# Nanobody mutations at a helix and strand edge of a PTS IIB subunit

A helix lying beside an exposed strand edge poses a mixed chemical problem: a binder must cover nonpolar side chains, complement nearby charges and satisfy backbone hydrogen bonds at once. Here a nanobody faces such a site on the lactose/cellobiose PTS transporter subunit IIB from Bacillota. All structures and changes in binding are computed, not measured.

Target sequence: MKKIMLVCSAGMSTSLLVKKMQVAALDQGKQVEIFAIAESEVKNHTDVNAVLLGPQVRFLLGKITDMLAKNSIPVEVIGSVNYGTMNGDAVLKQAYEIMKE

Starting nanobody: QVQLVESGGGLVQAGDSLRLACAASGITSNIQVFGWFRQAPGKEREYIARIEVGDGTAYYADSVKGRYTISRDNAKNTAYLQMNSLKPEDTANYYCAAIRIPITPTAVVATNYWGQGTQVTVSS

Backbone model:
Amino acid sequence: MKKIMLVCSAGMSTSLLVKKMQVAALDQGKQVEIFAIAESEVKNHTDVNAVLLGPQVRFLLGKITDMLAKNSIPVEVIGSVNYGTMNGDAVLKQAYEIMKE
Amino acid sequence: QVQLVESGGGLVQAGDSLRLACAASGITSNIQVFGWFRQAPGKEREYIARIEVGDGTAYYADSVKGRYTISRDNAKNTAYLQMNSLKPEDTANYYCAAIRIPITPTAVVATNYWGQGTQVTVSS
Repeated sequence: MKKIMLVCSAGMSTSLLVKKMQVAALDQGKQVEIFAIAESEVKNHTDVNAVLLGPQVRFLLGKITDMLAKNSIPVEVIGSVNYGTMNGDAVLKQAYEIMKE
Repeated sequence: QVQLVESGGGLVQAGDSLRLACAASGITSNIQVFGWFRQAPGKEREYIARIEVGDGTAYYADSVKGRYTISRDNAKNTAYLQMNSLKPEDTANYYCAAIRIPITPTAVVATNYWGQGTQVTVSS
């Protein structure tokens, strides 16, 4: 089962995005776990397949990429428009694209 | 953590109706969505319908719109699929799914769960 981790500055505001991503995954018949945490929790979750950063924490891209590099975990910043519009399908697609690379 | 058990499948004739049930057990708090899917032999799994547990808003695939109705009973943690005017092409294994989204102080976690399926066979 794939695991997608979102890192965001405000965890409560991301619950809608996480739900919309999981609804998109369900509609596609994909079995996946999707969860969102604050940056301080990243070190506790190194058993994931992809990491997406909210735009507000883009400055952490280098740090988190380096932290997870030994596990070969891809890290990318969520597109600002998709994040701002809570486009769960597009954000889910972004996550799967970086996992395949 | 969540187990989904489908029931109500069987052999019916074209034109018949059938009602499927999906009972959720285990840790059922924070189930927010139920869905129904089907898979005919040699085909990909097909989305049929989903329902919001909170407000009951339902969504349907075009292939079944007008013939199928999804509903839920929150007290029983159960979703239903009413299938009317069944056709031989509705023959498939029907799967229930659910999305559970617990929120803790440190995380929002969304996980989907799948049942084992119940067979519906429609003869002409």

Numbering is sequential along each chain, and residues belong to the binder unless marked as the target's. Initially, CDR3 pairs with the backbone of target I34 and A36, while F37, A97, I99 and W114 surround target L26 on the helix. R50 and E52 form salt bridges with target D27 and K19, respectively. Each trial modifies the current lead, and mutations carry forward only when predicted binding improves.

## Trial 1

A97->G, P102->V, P105->R and T106->S alter CDR3. A97 rests against target L26, T106 grazes target A36, I37 and E41, and neither proline makes lasting contact.

This variant is a stronger predicted binder than the start and becomes the current lead. G97 and S106 only brush the target, and V102 and R105 stay unengaged. Relief of crowding or loop strain is plausible, but the contacts do not explain the gain.

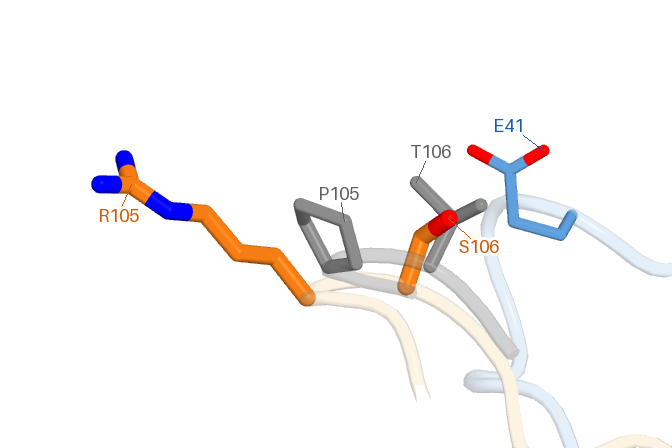
T106->S and P105->R near target E41, with old side chains gray, new ones orange and target residues blue. Here and below, any dashes link polar atoms that lie close in one sampled model; the text counts only contacts that most of the models share.

## Trial 2

R50->K, V109->M, A110->H and N112->Y come together. R50 pairs with target D27, V109 covers target E33 and F35, and A110 and N112 hydrogen-bond to target Q22 and nearby backbone.

The modelled complex shows greatly impaired binding. No reliable pose emerges, possibly because rings at 110 and 112 cannot fit between helix and strand.

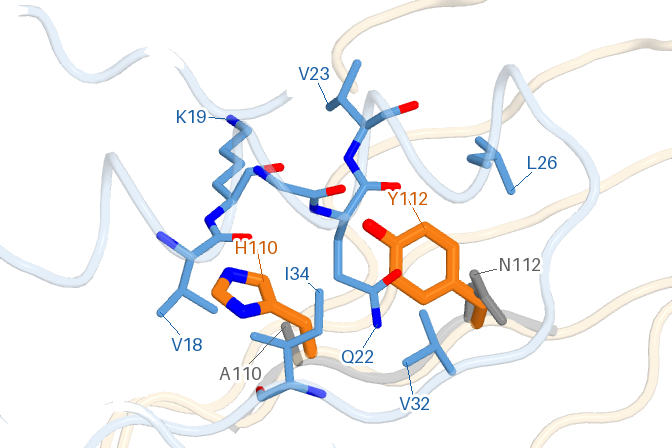
N112->Y and A110->H overlaid on the earlier design's pose, with target Q22, L26, V32 and I34.

## Trial 3

The mutations are G97->P, I101->A, T111->Y and N112->G. G97 skims target L26, I101 contacts target K19, T111 meets target M1, and N112 bonds to target Q22, K30 and V32.

The target is expected to be bound far worse than by the current lead. The binder's placement is uncertain; lost N112 hydrogen bonds or a proline-distorted loop base could contribute.

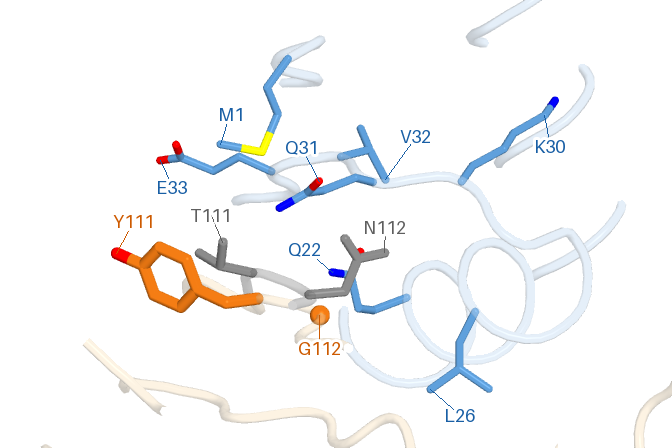
N112->G and T111->Y with target M1, Q22, K30 and V32.

## Trial 4

G97->F and A107->Y replace small residues that lightly touch the target, the first at L26 and the second at A36 and I37.

Predicted affinity goes sharply down. F97 presses on target L26 and Y107 on target I37, and S106 gains a backbone bond to target A38. However, Q32, F37 and V109 lose contacts with target K19, D27 and E33, suggesting that the added bulk displaces neighbours.

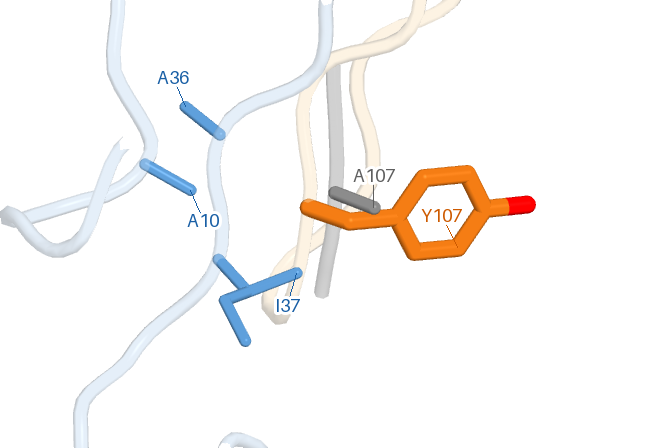
A107->Y with target A10, A36 and I37.

## Trial 5

Q32->E and I101->L accompany the reversions G97->A and V102->P. Q32 hydrogen-bonds to target K19 and I101 lies against it; G97 grazes target L26, and V102 is unengaged.

Calculations indicate that this set strongly disfavors complex formation. E32 forms a salt bridge with target K19, L101 keeps its contact and A97 meets target L26, but N112 loses its bond to target V32. The restored methyl or proline may shift the loop.

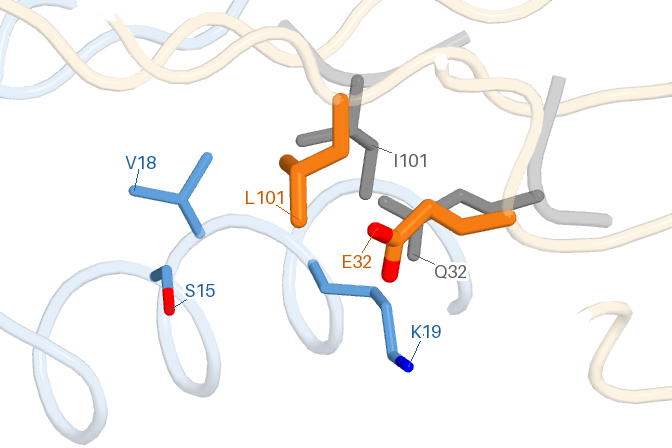
I101->L and Q32->E with target S15, V18 and K19.

## Trial 6

This trial combines E52->D, A98->Y, I99->T and N112->F. E52 pairs with target K19, A98 brushes target L26, I99 covers target Q22, V23 and L26, and N112 bonds to target Q22, K30 and V32.

The variant is predicted to be a much weaker binder than the current lead. It has no dependable pose. One possible cause is that phenylalanine cannot replace the amide's hydrogen bonds.

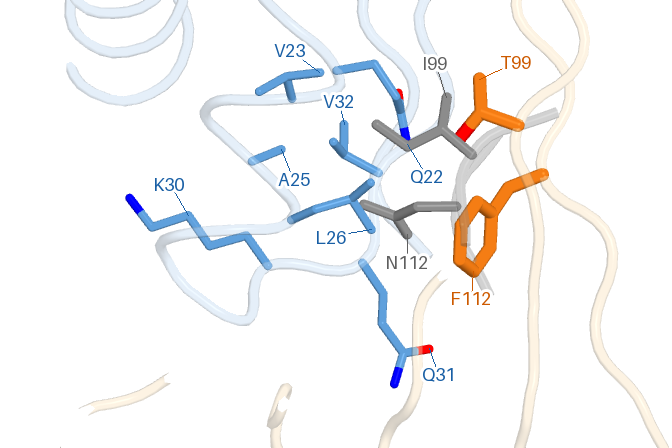
N112->F and I99->T with target Q22, V23, L26 and V32.

## Trial 7

I99->V shortens the side chain over target Q22, V23 and L26, while T111->N replaces one resting on target M1.

The complex shows improved binding in the model, and this variant becomes the current lead. V99 releases target V23. N111 hydrogen-bonds to target E33 and, through its backbone, to target Q22. A110 and N112 give up their bonds to target Q22, while the N112 backbone gains one to target Q31. The rearranged network may suit the strand better, although neither mutation is tested alone.

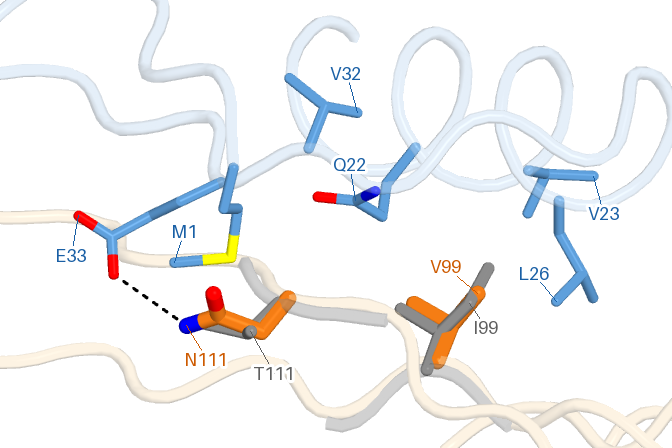
T111->N and I99->V with target M1, Q22, L26 and E33.

## Trial 8

R50->T and E52->R replace the partners of target D27 and K19. They come with I103->S, at a slight contact with target S15, and A110->G, at a contact with target Q22 and I34.

The target is expected to be bound worse than by the current lead. Both salt bridges vanish, G110 keeps only its backbone bond to target I34, and framework R45 loses the lead's contacts with target D27 and Q28. Poorer charge matching is a likely contributor.

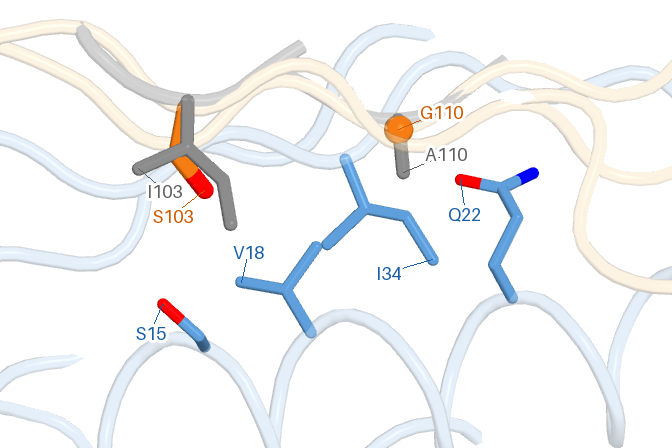
A110->G and I103->S with target S15, Q22 and I34.

## Trial 9

The mutations are G35->H, A98->S, V99->L and V109->L. G35 and A98 skim target L26, V99 contacts target Q22 and L26, and V109 covers target E33 and F35.

Computed affinity drops steeply. The pose shifts: H35 reaches target L26, L99 leaves it, and L109 only grazes the strand. Larger side chains may pry the surfaces out of alignment, despite new contacts elsewhere.

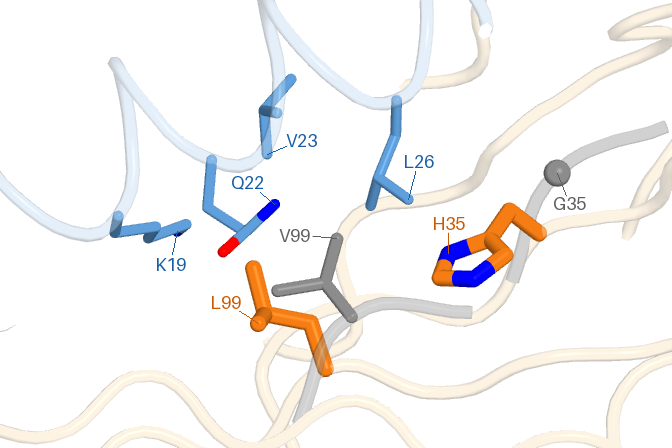
V99->L and G35->H with target Q22, V23 and L26.

## Trial 10

G97->R and Y113->F change two residues in marginal contact with target L26.

By calculation, the pair strongly disfavors complex formation. R97 hydrogen-bonds to the backbone of target L26 and K30, F113 makes no lasting contact, and R45 releases target D27, Q28 and G29. As with phenylalanine, bulk at 97 appears to gain contacts at its neighbours' expense.

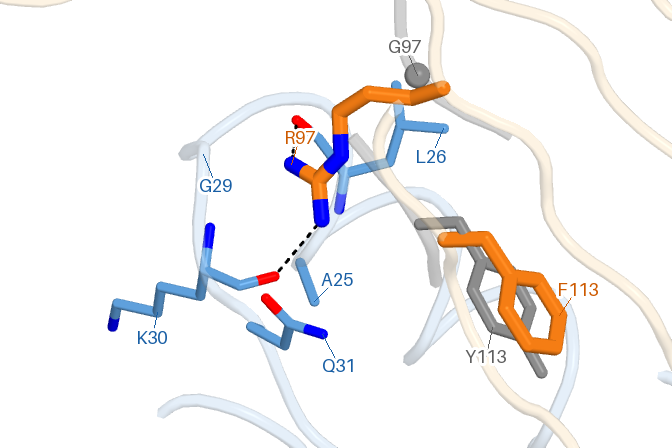
G97->R and Y113->F with target L26, G29 and K30.

## Trial 11

N111->F and N112->M make two amide positions nonpolar. N111 bonds to target Q22 and E33, and N112 to target K30, Q31 and V32.

This variant is a far weaker predicted binder than the current lead. M112 lies against target Q22, A25 and L26, F111 scarcely reaches target Q22, and R45 loses its contacts. Nonpolar packing seems a poor substitute for these hydrogen bonds.

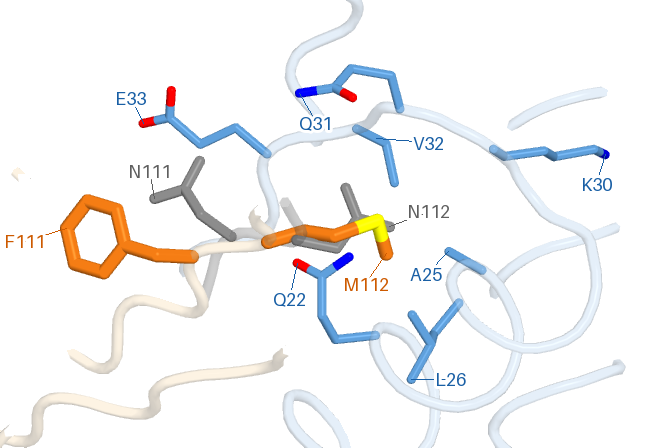
N112->M and N111->F with target Q22, A25, L26 and E33.

## Trial 12

N111->F now accompanies N112->T, replacing the same amides that bond along target K30 to E33.

The modelled complex shows severely impaired binding. T112 hydrogen-bonds to target Q22 but not to the strand backbone, F111 makes little contact, and R45 again disengages. A hydroxyl apparently does not reproduce the amide's geometry, though the shared F111 could also be responsible.

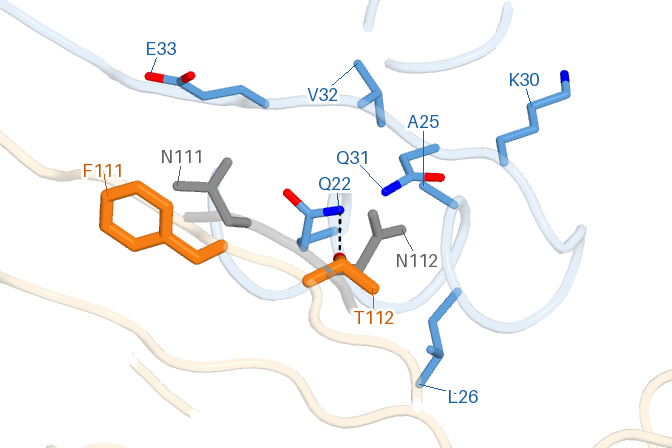
N112->T and N111->F with target Q22, K30, V32 and E33.

## Trial 13

V99->Q alters a contact with target Q22 and L26, and N111->I replaces the hydrogen-bond partner of target E33.

The target is predicted to be bound much worse than by the current lead. No trustworthy pose results. Glutamine may be too long or polar beside target L26, and isoleucine offers no side-chain donor to target E33.

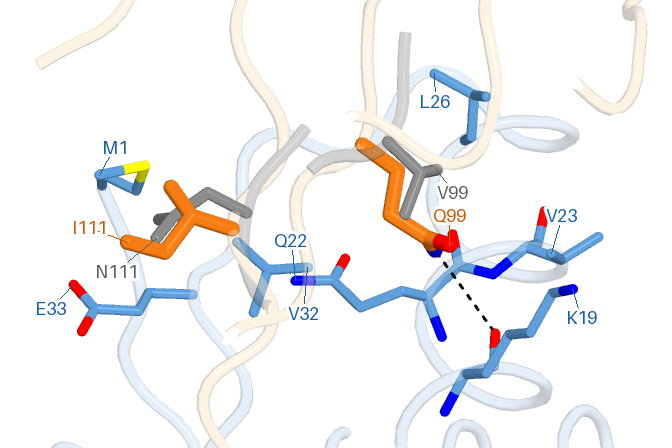
V99->Q and N111->I with target Q22, L26 and E33.

## Trial 14

I101->F enlarges the residue against target K19, and N111->K puts a positive charge where the amide bonds to target E33.

Predicted affinity goes down. F101 spreads over target S15, V18 and K19. K111 keeps the backbone bond to target Q22 and touches target M1 and E33 without forming a salt bridge. The lost hydrogen bond may outweigh the broader packing.

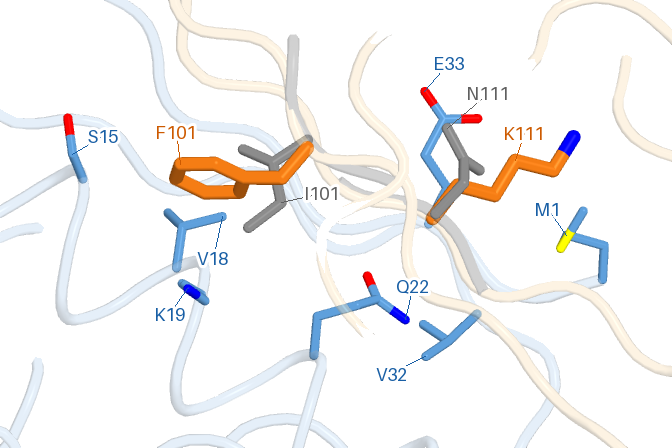
N111->K and I101->F with target M1, V18, K19 and E33.

## Trial 15

E52->D, V53->I, I101->L and N112->D each introduce a related side chain. E52 and I101 engage target K19, V53 has no lasting contact, and N112 bonds to target K30, Q31 and V32.

Calculations indicate that complex formation is strongly disfavored. D52 and L101 retain their contacts and I53 stays unengaged, but D112 loses the bond to target K30, and Q32 and R45 also lose hydrogen bonds. Aspartate's inability to donate to a backbone carbonyl may matter.

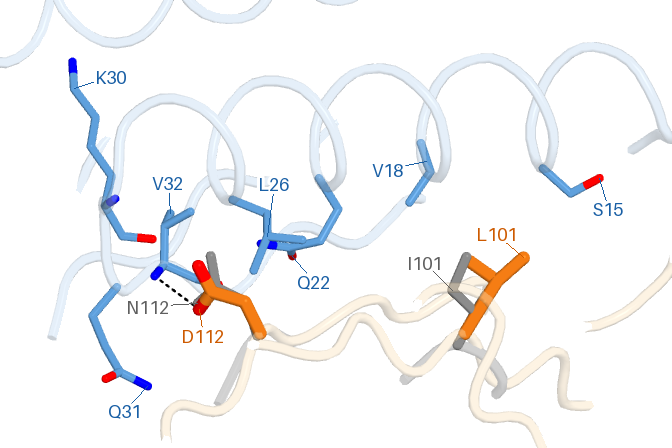
N112->D and I101->L with target V18, Q22, K30 and V32.

## Trial 16

The mutations are V99->I, S106->I, V109->S and N111->I. V99 contacts target Q22 and L26, S106 skims target A36 to A38, V109 covers target E33 and F35, and N111 bonds to target Q22 and E33.

The variant is a weaker predicted binder than the current lead. I99 regains target V23, I106 remains peripheral, and I111 meets target M1 and E33. S109 hydrogen-bonds to target E33, which may not repay the lost N111 bonds and packing against target F35.

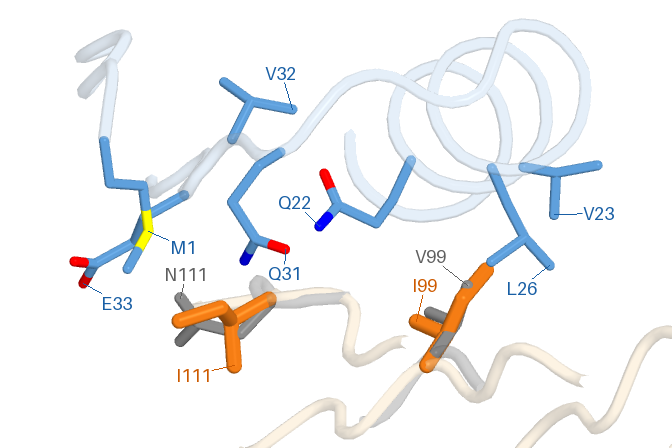
N111->I and V99->I with target M1, V23, L26 and E33.

## What the predictions favor

The best design comes from trial 7 and is predicted to bind far better than the start. It carries A97->G, I99->V, P102->V, P105->R, T106->S and T111->N.

Final nanobody: QVQLVESGGGLVQAGDSLRLACAASGITSNIQVFGWFRQAPGKEREYIARIEVGDGTAYYADSVKGRYTISRDNAKNTAYLQMNSLKPEDTANYYCGAVRIVITRSAVVANNYWGQGTQVTVSS

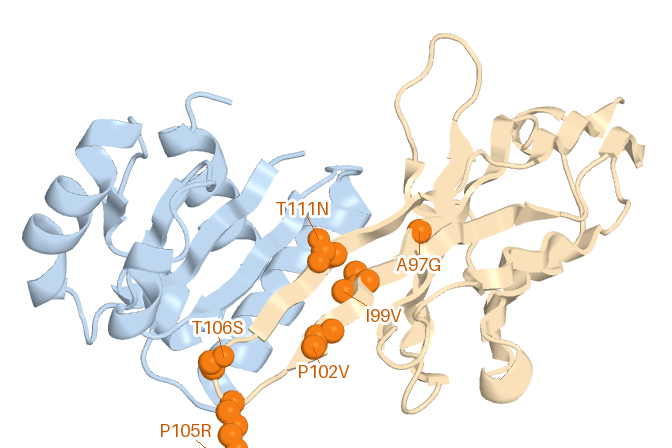
The final complex, with the target pale blue, the binder pale orange and side chains that differ from the start as orange spheres.

Along the strand, the predictions favor backbone pairing from V108 and A110 to target A36 and I34, with a compact nonpolar V109 over target F35. Asparagine is preferred at 111, facing target E33, and at 112, facing the backbone of target K30 and V32.

On the helix, they favor valine at 99, with F37 and W114, around target L26, and glycine at 97. Positive R50 complements target D27, while negative E52, polar Q32 and nonpolar I101 surround target K19. R45 holds the helix end at target D27 to G29.

The predictions argue against bulk at 97, larger or polar residues at 99, replacing either asparagine, and removing the charge pairs. Because mutations are always grouped, these preferences remain inferences. Overall, added contacts tend not to help when they displace existing hydrogen bonds.